The target was a thioredoxin family protein from Brevibacillus.

Target sequence: MEELSRTSIANILDPASSGKAAVFIYTPLCGTCKLAARMLEIVEQMLPGLPLYQVNINAMPELAEKWQVTSVPGLYLVERGVIAEKHFALHSVDFLYQQLKSFF

Starting nanobody, numbered sequentially along the chain: QVQLQESGGGLVQPGGSLRLSCAASGSLFIFYSMGWYRQAPGKQRELVAAISNKGKIEYADSVKGRFTISRDNAKNTVYLQMNSLKPEDTAVYYCTAYQDDGFIIYWGQGTQVTVSS

In silico complex, binder last:
Amino acid sequence: MEELSRTSIANILDPASSGKAAVFIYTPLCGTCKLAARMLEIVEQMLPGLPLYQVNINAMPELAEKWQVTSVPGLYLVERGVIAEKHFALHSVDFLYQQLKSFF
Amino acid sequence: QVQLQESGGGLVQPGGSLRLSCAASGSLFIFYSMGWYRQAPGKQRELVAAISNKGKIEYADSVKGRFTISRDNAKNTVYLQMNSLKPEDTAVYYCTAYQDDGFIIYWGQGTQVTVSS
């Protein structure tokens, strides 16, 4: 997964953007985050070219405030600068595949 | 409350080494996970290395094999050994303390590392 840059987040948050994006929020040393990341990497191989990003939320505290992030891991599905879905129970590759395929 | 104080920064030539230290105040050091972040001018802060209270370690890909994090719970101190330094390692280095889920709750003041010929 690509690490979320300041440029990418500005584009994702722009209400004039017609695009969709998925943002995986993690912190270092988070064991459940590492499991979820591995599952999302498998889904990325199954659905190549998705705008799927990851972010260490400690490096971007303004996003934590804007999206009211209080737990990790989290998967945020964004359309036209607005959060459309939040997923915190990242149970399986199959679940994640279906959510991402359905949203995109 | 925990206060974090970094030391050991300075100017070093490319290929050189530095050892950063971070002294933590308070008696609860053994319960925190500790780490190092860095911020180069005009860039966002990035993880360098982290070590949990149980000894689990993580490194940024850009420093793997060159940097080593360790902790000494008896001295309430975390270390970053930086070898094979490159100009791109030039940054302010911050000591950090984490909660159980990895959110940073304390930041040090920072120490400057400059790698230049």
């Amino acid at each position: 997964m690509e690490e979320l840059s300041r440029t990418s987040i500005a584009n994702i948050l722009d209400p004039a953007s017609s695009g969709k994006a998925a943002v995986f929020i993690y912190t270092p040393l988070c064991g459940t985050c590492k499991l979820a990341a591995r599952m999302l990497e498998i889904v990325e191989q199954m659905l190549p070219g998705l705008p799927l990003y990851q972010v260490n939320i400690n490096a971007m505290p303004e996003l934590a405030e804007k999206w009211q992030v209080t737990s990790v891991p989290g998967l945020y599905l964004v359309e036209r600068g607005v959060i459309a879905e939040k997923h915190f129970a990242l149970h399986s590759v199959d679940f994640l595949y279906q959510q991402l395929k359905s949203f995109f | 409350q925990v206060q974090l104080q970094e030391s050991g920064g300075g100017l070093v030539q490319p290929g050189g080494s530095l050892r950063l230290s971070c002294a933590a105040s308070g008696s609860l050091f053994i319960f925190y996970s500790m780490g190092w972040y860095r911020q180069a001018p005009g860039k966002q802060r990035e993880l360098v290395a982290a070590i949990s209270n149980k000894g689990k370690i993580e490194y940024a890909d850009s420093v793997k094999g060159r940097f080593t994090i360790s902790r000494d719970n008896a001295k309430n101190t975390v270390y970053l050994q930086m070898n094979s330094l490159k100009p791109e390692d030039t940054a302010v280095y911050y000591c950090t303390a984490y909660q159980d889920d990895g959110f940073i709750i304390y930041w040090g003041q920072g120490t400057q590392v400059t790698v230049s010929s």

All structures and binding outcomes described here were computer predictions, not measurements.

## Mutant 1

The E58→D + I104→L mutant's predicted affinity for the target fell sharply from that of the starting design, the first incumbent. The binder's E58, in CDR2, had lain against target P28 and L29, hydrogen bonded to the L29 backbone and formed a salt bridge with target K34. In CDR3, I104 had touched target N58 and hydrogen bonded to it through its own backbone.

The mutant could not be placed reliably on the target. Aspartate keeps the charge but is one carbon shorter, so it may have fallen short of its partners, although the leucine could also have contributed.

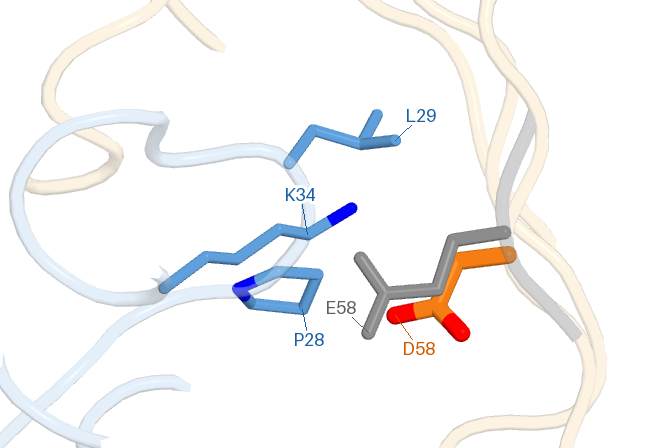
E58→D beside target P28, L29 and K34, with the old side chain in gray, the new one in orange and target residues in blue. Throughout, dashed lines are the polar contacts of just the one model drawn; the description keeps to bonds found in a majority of the models.

## Mutant 2

The predicted affinity of E58→L + Y98→N came out behind the incumbent's, and no dependable pose emerged. Leucine could in principle cover target P28 and L29, but its side chain can form neither of the glutamate's polar bonds. The binder's Y98, in CDR3, had only grazed target P28, and asparagine removed its ring. Either loss might have mattered.

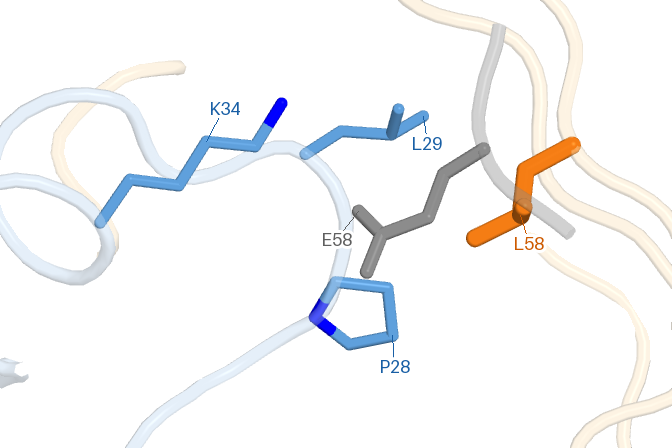
E58→L with target P28, L29 and K34.

## Mutant 3

In the model, A50→P + S52→T seemed to bind less strongly than the incumbent. Both positions belong to the binder's CDR2, where A50 had rested against target L29 and S52 had just brushed it. The mutant's placement was uncertain. Proline restricts the backbone and removes its amide hydrogen, while threonine adds a branch, so either could have disturbed the surface that received L29.

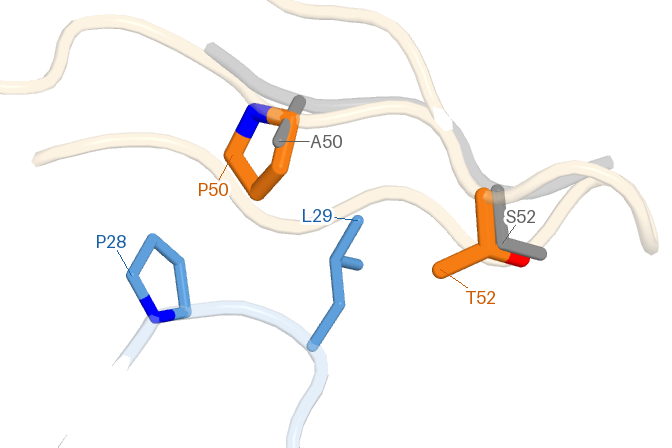
A50→P + S52→T laid onto the earlier design's pose, with target P28 and L29.

## Mutant 4

When S52→Y + D101→F was introduced, the predicted complex was much weaker and had no well-defined arrangement. Tyrosine put a large ring where the binder's serine had skimmed target L29. In CDR3, D101 had hydrogen bonded to target T27 through its backbone. Phenylalanine retains those backbone atoms, but swapping a charge for a ring may have changed how the loop lay. The two effects could not be separated.

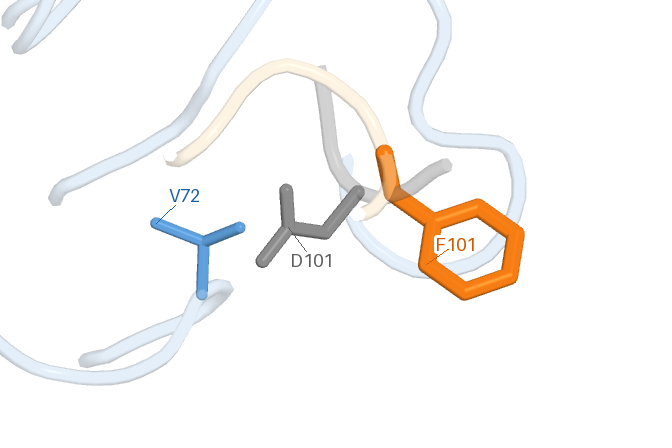
D101→F with target V72.

## Mutant 5

With S52→Y + G102→A, the binder's computed affinity was greatly lowered relative to the incumbent. The backbone of its G102, in CDR3, had hydrogen bonded to target N58, and the mutant gave no trustworthy pose in which to check that bond. Since this mutant and the previous one shared a tyrosine next to target L29, suspicion fell on the ring, without clearing the alanine.

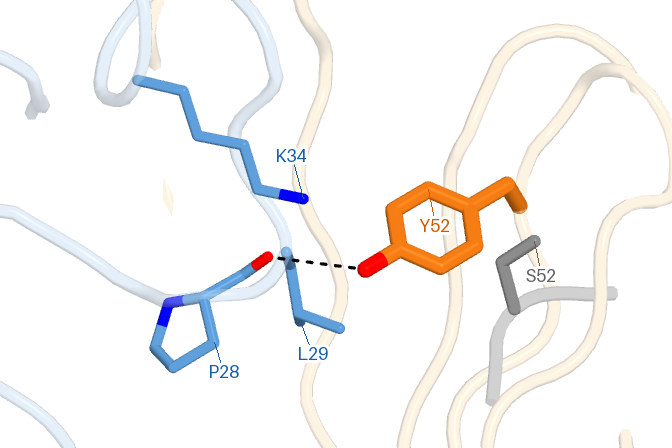
S52→Y with target P28, L29 and K34.

## Mutant 6

The complex bearing A50→V + E58→W was predicted to be far looser than the incumbent's. Both of these binder residues had contacted target L29, and both replacements were bulkier. Tryptophan also lacked the carboxylate that had engaged the L29 backbone and target K34. Crowding and lost polar bonds were both plausible, but the model offered no reliable new contacts to distinguish them.

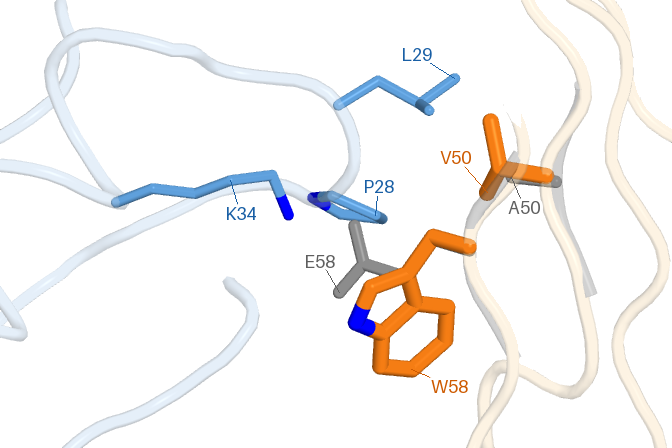
A50→V + E58→W laid onto the earlier design's pose, with target P28, L29 and K34.

## Mutant 7

The A50→W mutant's predicted affinity decreased, and its position on the target was left unresolved. This time a single substitution was responsible. The binder's alanine had already reached target L29 with only a methyl group, which suggested little room for an indole. A hydrophobic neighbour does not necessarily call for a larger hydrophobic side chain.

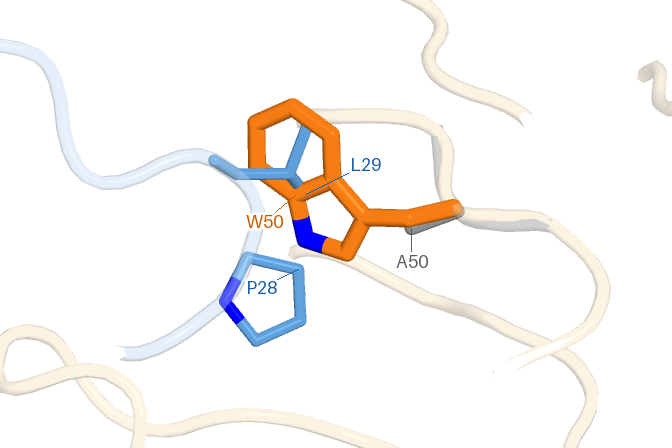
A50→W laid onto the earlier design's pose, with target P28 and L29.

## Mutant 8

Set against the incumbent, the modelled affinity of A50→H + S52→F came out far behind. Two rings replaced the two small binder side chains next to target L29, and no convincing pose remained. Neither ring could be blamed individually, but the result fitted the idea that L29 needed the space left open by alanine and serine.

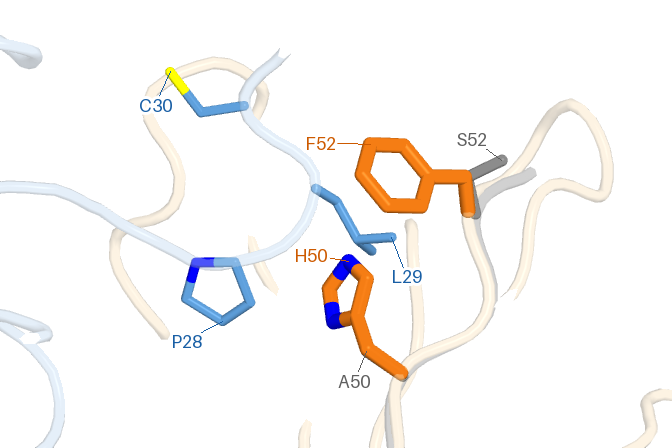
A50→H + S52→F laid onto the earlier design's pose, with target P28, L29 and C30.

## Mutant 9

F103→N seemed, by prediction, to bind about as strongly as the incumbent, which stayed in place. The binder's F103, in CDR3, had spread across target I57, V69, T70, S71 and V72. Asparagine touched only V69 and T70, but added a hydrogen bond to the V69 backbone.

Other contacts shifted too. Binder Y37 reached target A59, Y98 bonded to the backbone of target P28, and the D100 backbone bonded to target T27. Meanwhile, binder Q44 lost its hydrogen bond to target R6, and the G102 and I104 backbones lost theirs to target N58. Gains and losses apparently balanced, suggesting that this site could use polar bonding as well as ring packing.

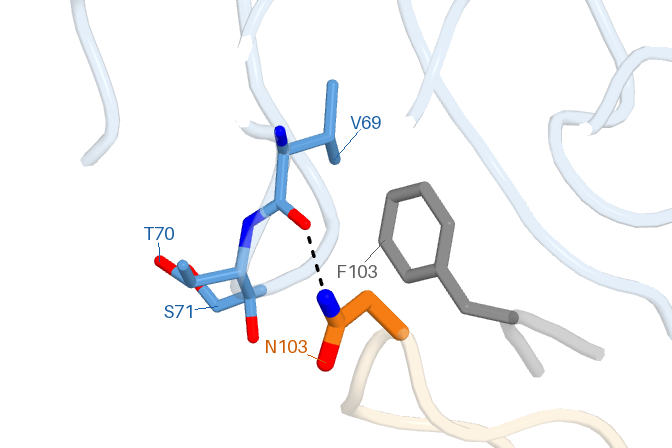
F103→N with target V69, T70 and S71, the old binder laid onto the new pose.

## Mutant 10

Introducing E58→W + G102→Y made the computed complex much weaker, with no settled binding mode. The binder again gave up the glutamate's bonds to target L29 and K34, and it gained a ring at the glycine whose backbone had bonded to target N58. Tryptophan at position 58 had already accompanied a large drop, so little could be concluded about the tyrosine.

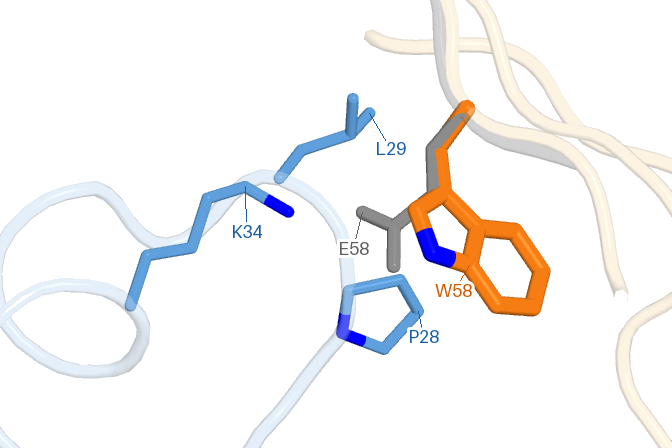
E58→W laid onto the earlier design's pose, with target P28, L29 and K34.

## Mutant 11

For E58→M, predicted affinity was lowered steeply relative to the incumbent, and the pose became unreliable. This substitution tested the binder's glutamate alone. Methionine is similarly long and flexible and might have covered target P28 and L29, but it has no carboxylate. Together with the aspartate, leucine and tryptophan mutants, it suggested that the position needed both reach and a strong hydrogen bond acceptor.

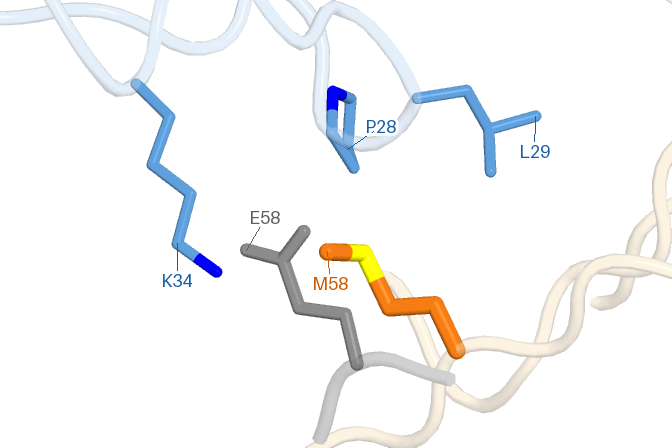
E58→M with target P28, L29 and K34.

## Mutant 12

The modelled complex with S52→W was likely much looser than the incumbent's, and the binder found no clear placement. Its serine had made only marginal contact with target L29, so lost packing seemed an unlikely cause. Added bulk was the simpler inference, consistent with the threonine, tyrosine and phenylalanine tried here in pairs.

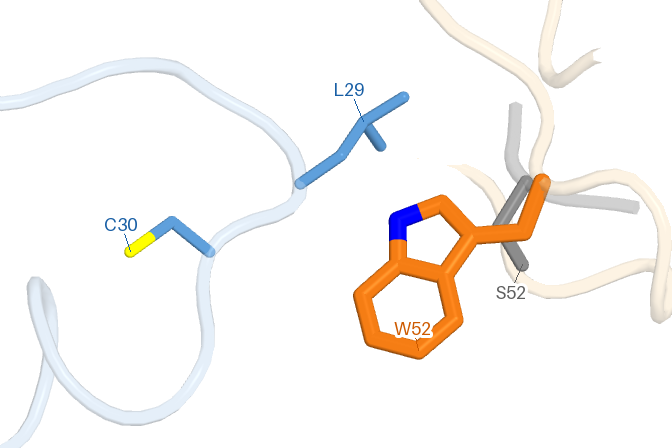
S52→W with target L29 and C30.

## Mutant 13

The K56→S mutant's predicted affinity for the target increased, and it became the incumbent. The binder's K56, in CDR2, had leaned on target L29, whereas serine hardly reached it. Contact therefore shrank, and the contacts alone did not explain the gain. Removing a long, positive side chain may have eased crowding around L29 or repulsion from target K34.

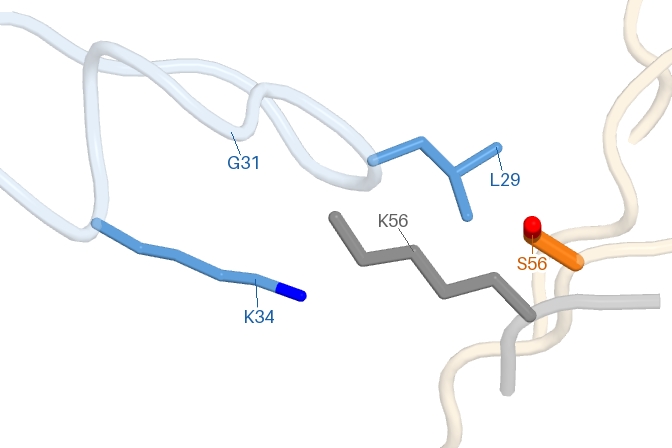
K56→S with target L29, G31 and K34.

## Mutant 14

The computed affinity of S33→V came out far behind that of the new incumbent, which already carried K56→S. The binder's S33, in CDR1, had been in faint contact with target L29, and with valine the model could not settle on a pose. The branched side chain may have crowded L29, or the serine hydroxyl may have helped hold the binder's local shape.

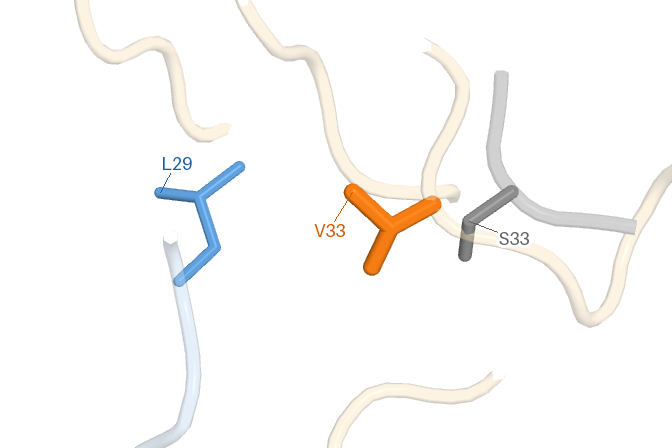
S33→V with target L29.

## Mutant 15

L28→S + F103→Y seemed to bind much more strongly than the incumbent in the model, and it took over with both substitutions. Binder position 28, in CDR1, had no consistent target contact before or after. Y103 kept the phenylalanine's packing on target I57, V69, T70, S71 and V72, and added a hydrogen bond to target N58 and a backbone-to-backbone bond with T70. Tyrosine offers both a ring and a polar tip, making it the likelier contributor, although it was not tested alone.

Elsewhere, binder Y37 gained a hydrogen bond to target N58, while A50 and E58 picked up packing on target P28 and L29, respectively. The binder's G102 and I104 backbones no longer bonded to N58, and its E58 lost the salt bridge to target K34. That bridge was apparently dispensable, so the glutamate's value may have lain more in its bond to the L29 backbone.

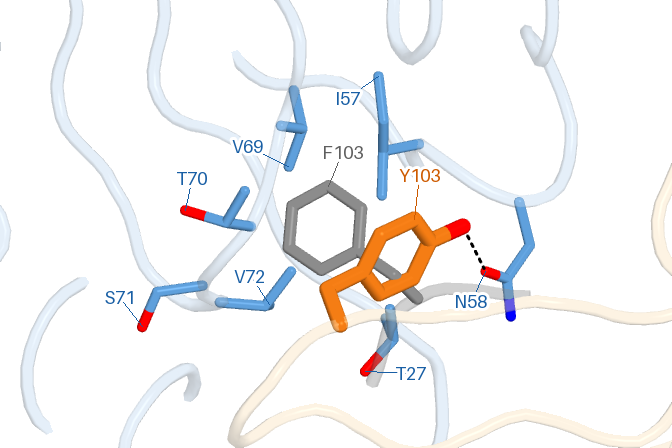
F103→Y with target T27, I57, N58, V69, T70, S71 and V72, the old binder laid onto the new pose.

## Mutant 16

When D101→S + I105→L was introduced, the predicted complex was far weaker than the incumbent's and its geometry was uncertain. Both positions lie in the binder's CDR3. By this stage D101 had no persistent target contact, while I105 sat against target N58. These contacts did not account for so large a drop. The aspartate may have supported the loop's shape, but the leucine remained a possible cause.

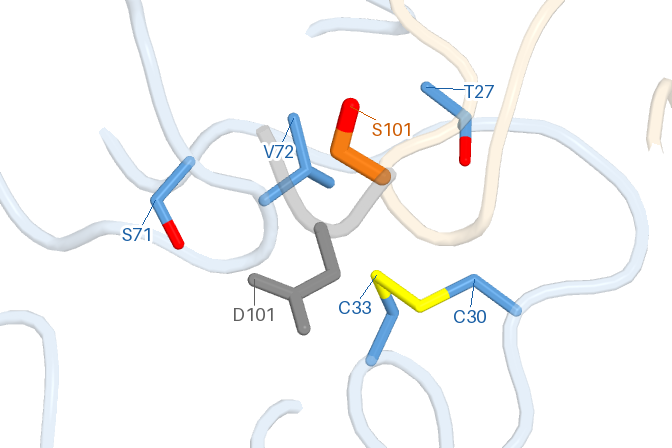
D101→S laid onto the earlier design's pose, with target T27, C30, C33, S71 and V72.

## Mutant 17

With G102→P + I105→L, predicted affinity was raised relative to the incumbent, and both substitutions were kept. The binder's G102 had shared a backbone hydrogen bond with target T70, which proline only brushed. L105 lay against target N58, as isoleucine had. Binder D101 gained contact with target S71, and framework W107 with target P61.

Proline may have stiffened CDR3 in a useful shape, though neither substitution was isolated. Because leucine was tolerated here, D101→S became the likelier cause of the previous mutant's drop.

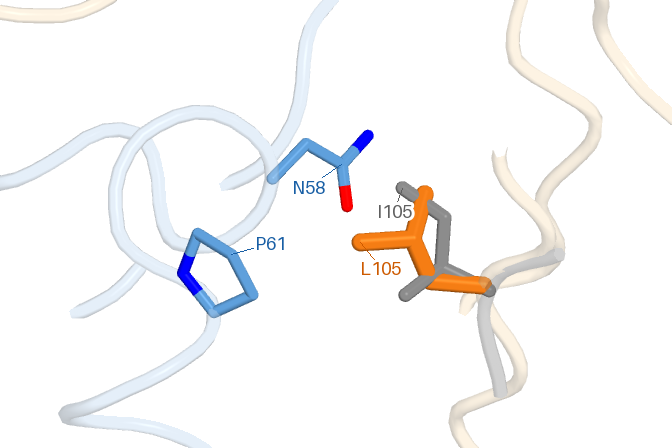
I105→L with target N58 and P61.

## The resulting design

The best design carried L28→S + K56→S + G102→P + F103→Y + I105→L. It was predicted to bind far more strongly than the starting nanobody, with a confidently modelled interface.

Final sequence: QVQLQESGGGLVQPGGSLRLSCAASGSSFIFYSMGWYRQAPGKQRELVAAISNKGSIEYADSVKGRFTISRDNAKNTVYLQMNSLKPEDTAVYYCTAYQDDPYILYWGQGTQVTVSS

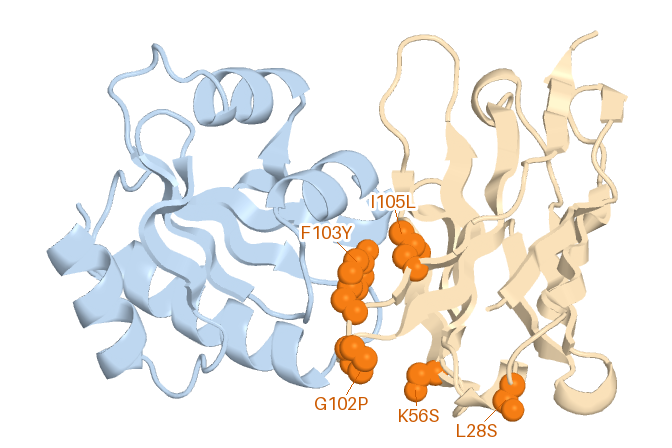
The whole final complex, with the target in pale blue, the binder in pale orange and the side chains that differ from the start as orange spheres.

## What the predictions favor

Around the target's P28 and L29 loop, the predictions favored small binder residues: alanine at 50 and serine at 33, 52 and 56. Binder L47 helped cover P28. Glutamate was preferred at binder position 58, where it lay against both residues and bonded to the L29 backbone. Every mutant that replaced it, or enlarged position 33, 50 or 52, had lower predicted affinity.

At the target's V69 to V72 loop and neighbouring I57 and N58, the predictions favored tyrosine at binder position 103, combining broad packing with hydrogen bonds. The best design preceded it with aspartate at 101 and proline at 102. Binder D100 hydrogen bonded to target T27 and the V72 backbone, while Y98 covered target T27, P28 and N58. Binder Y37 bonded to target N56 and joined L105 against N58, and Q44 and W107 met target R6 and P61, respectively. Several of these supporting positions were never varied, so their preferences remained open.

The predictions thus favored leaving room for target L29, keeping the binder's E58 and D101, and offering a ring with a polar tip at position 103, while avoiding bulky additions to CDR2.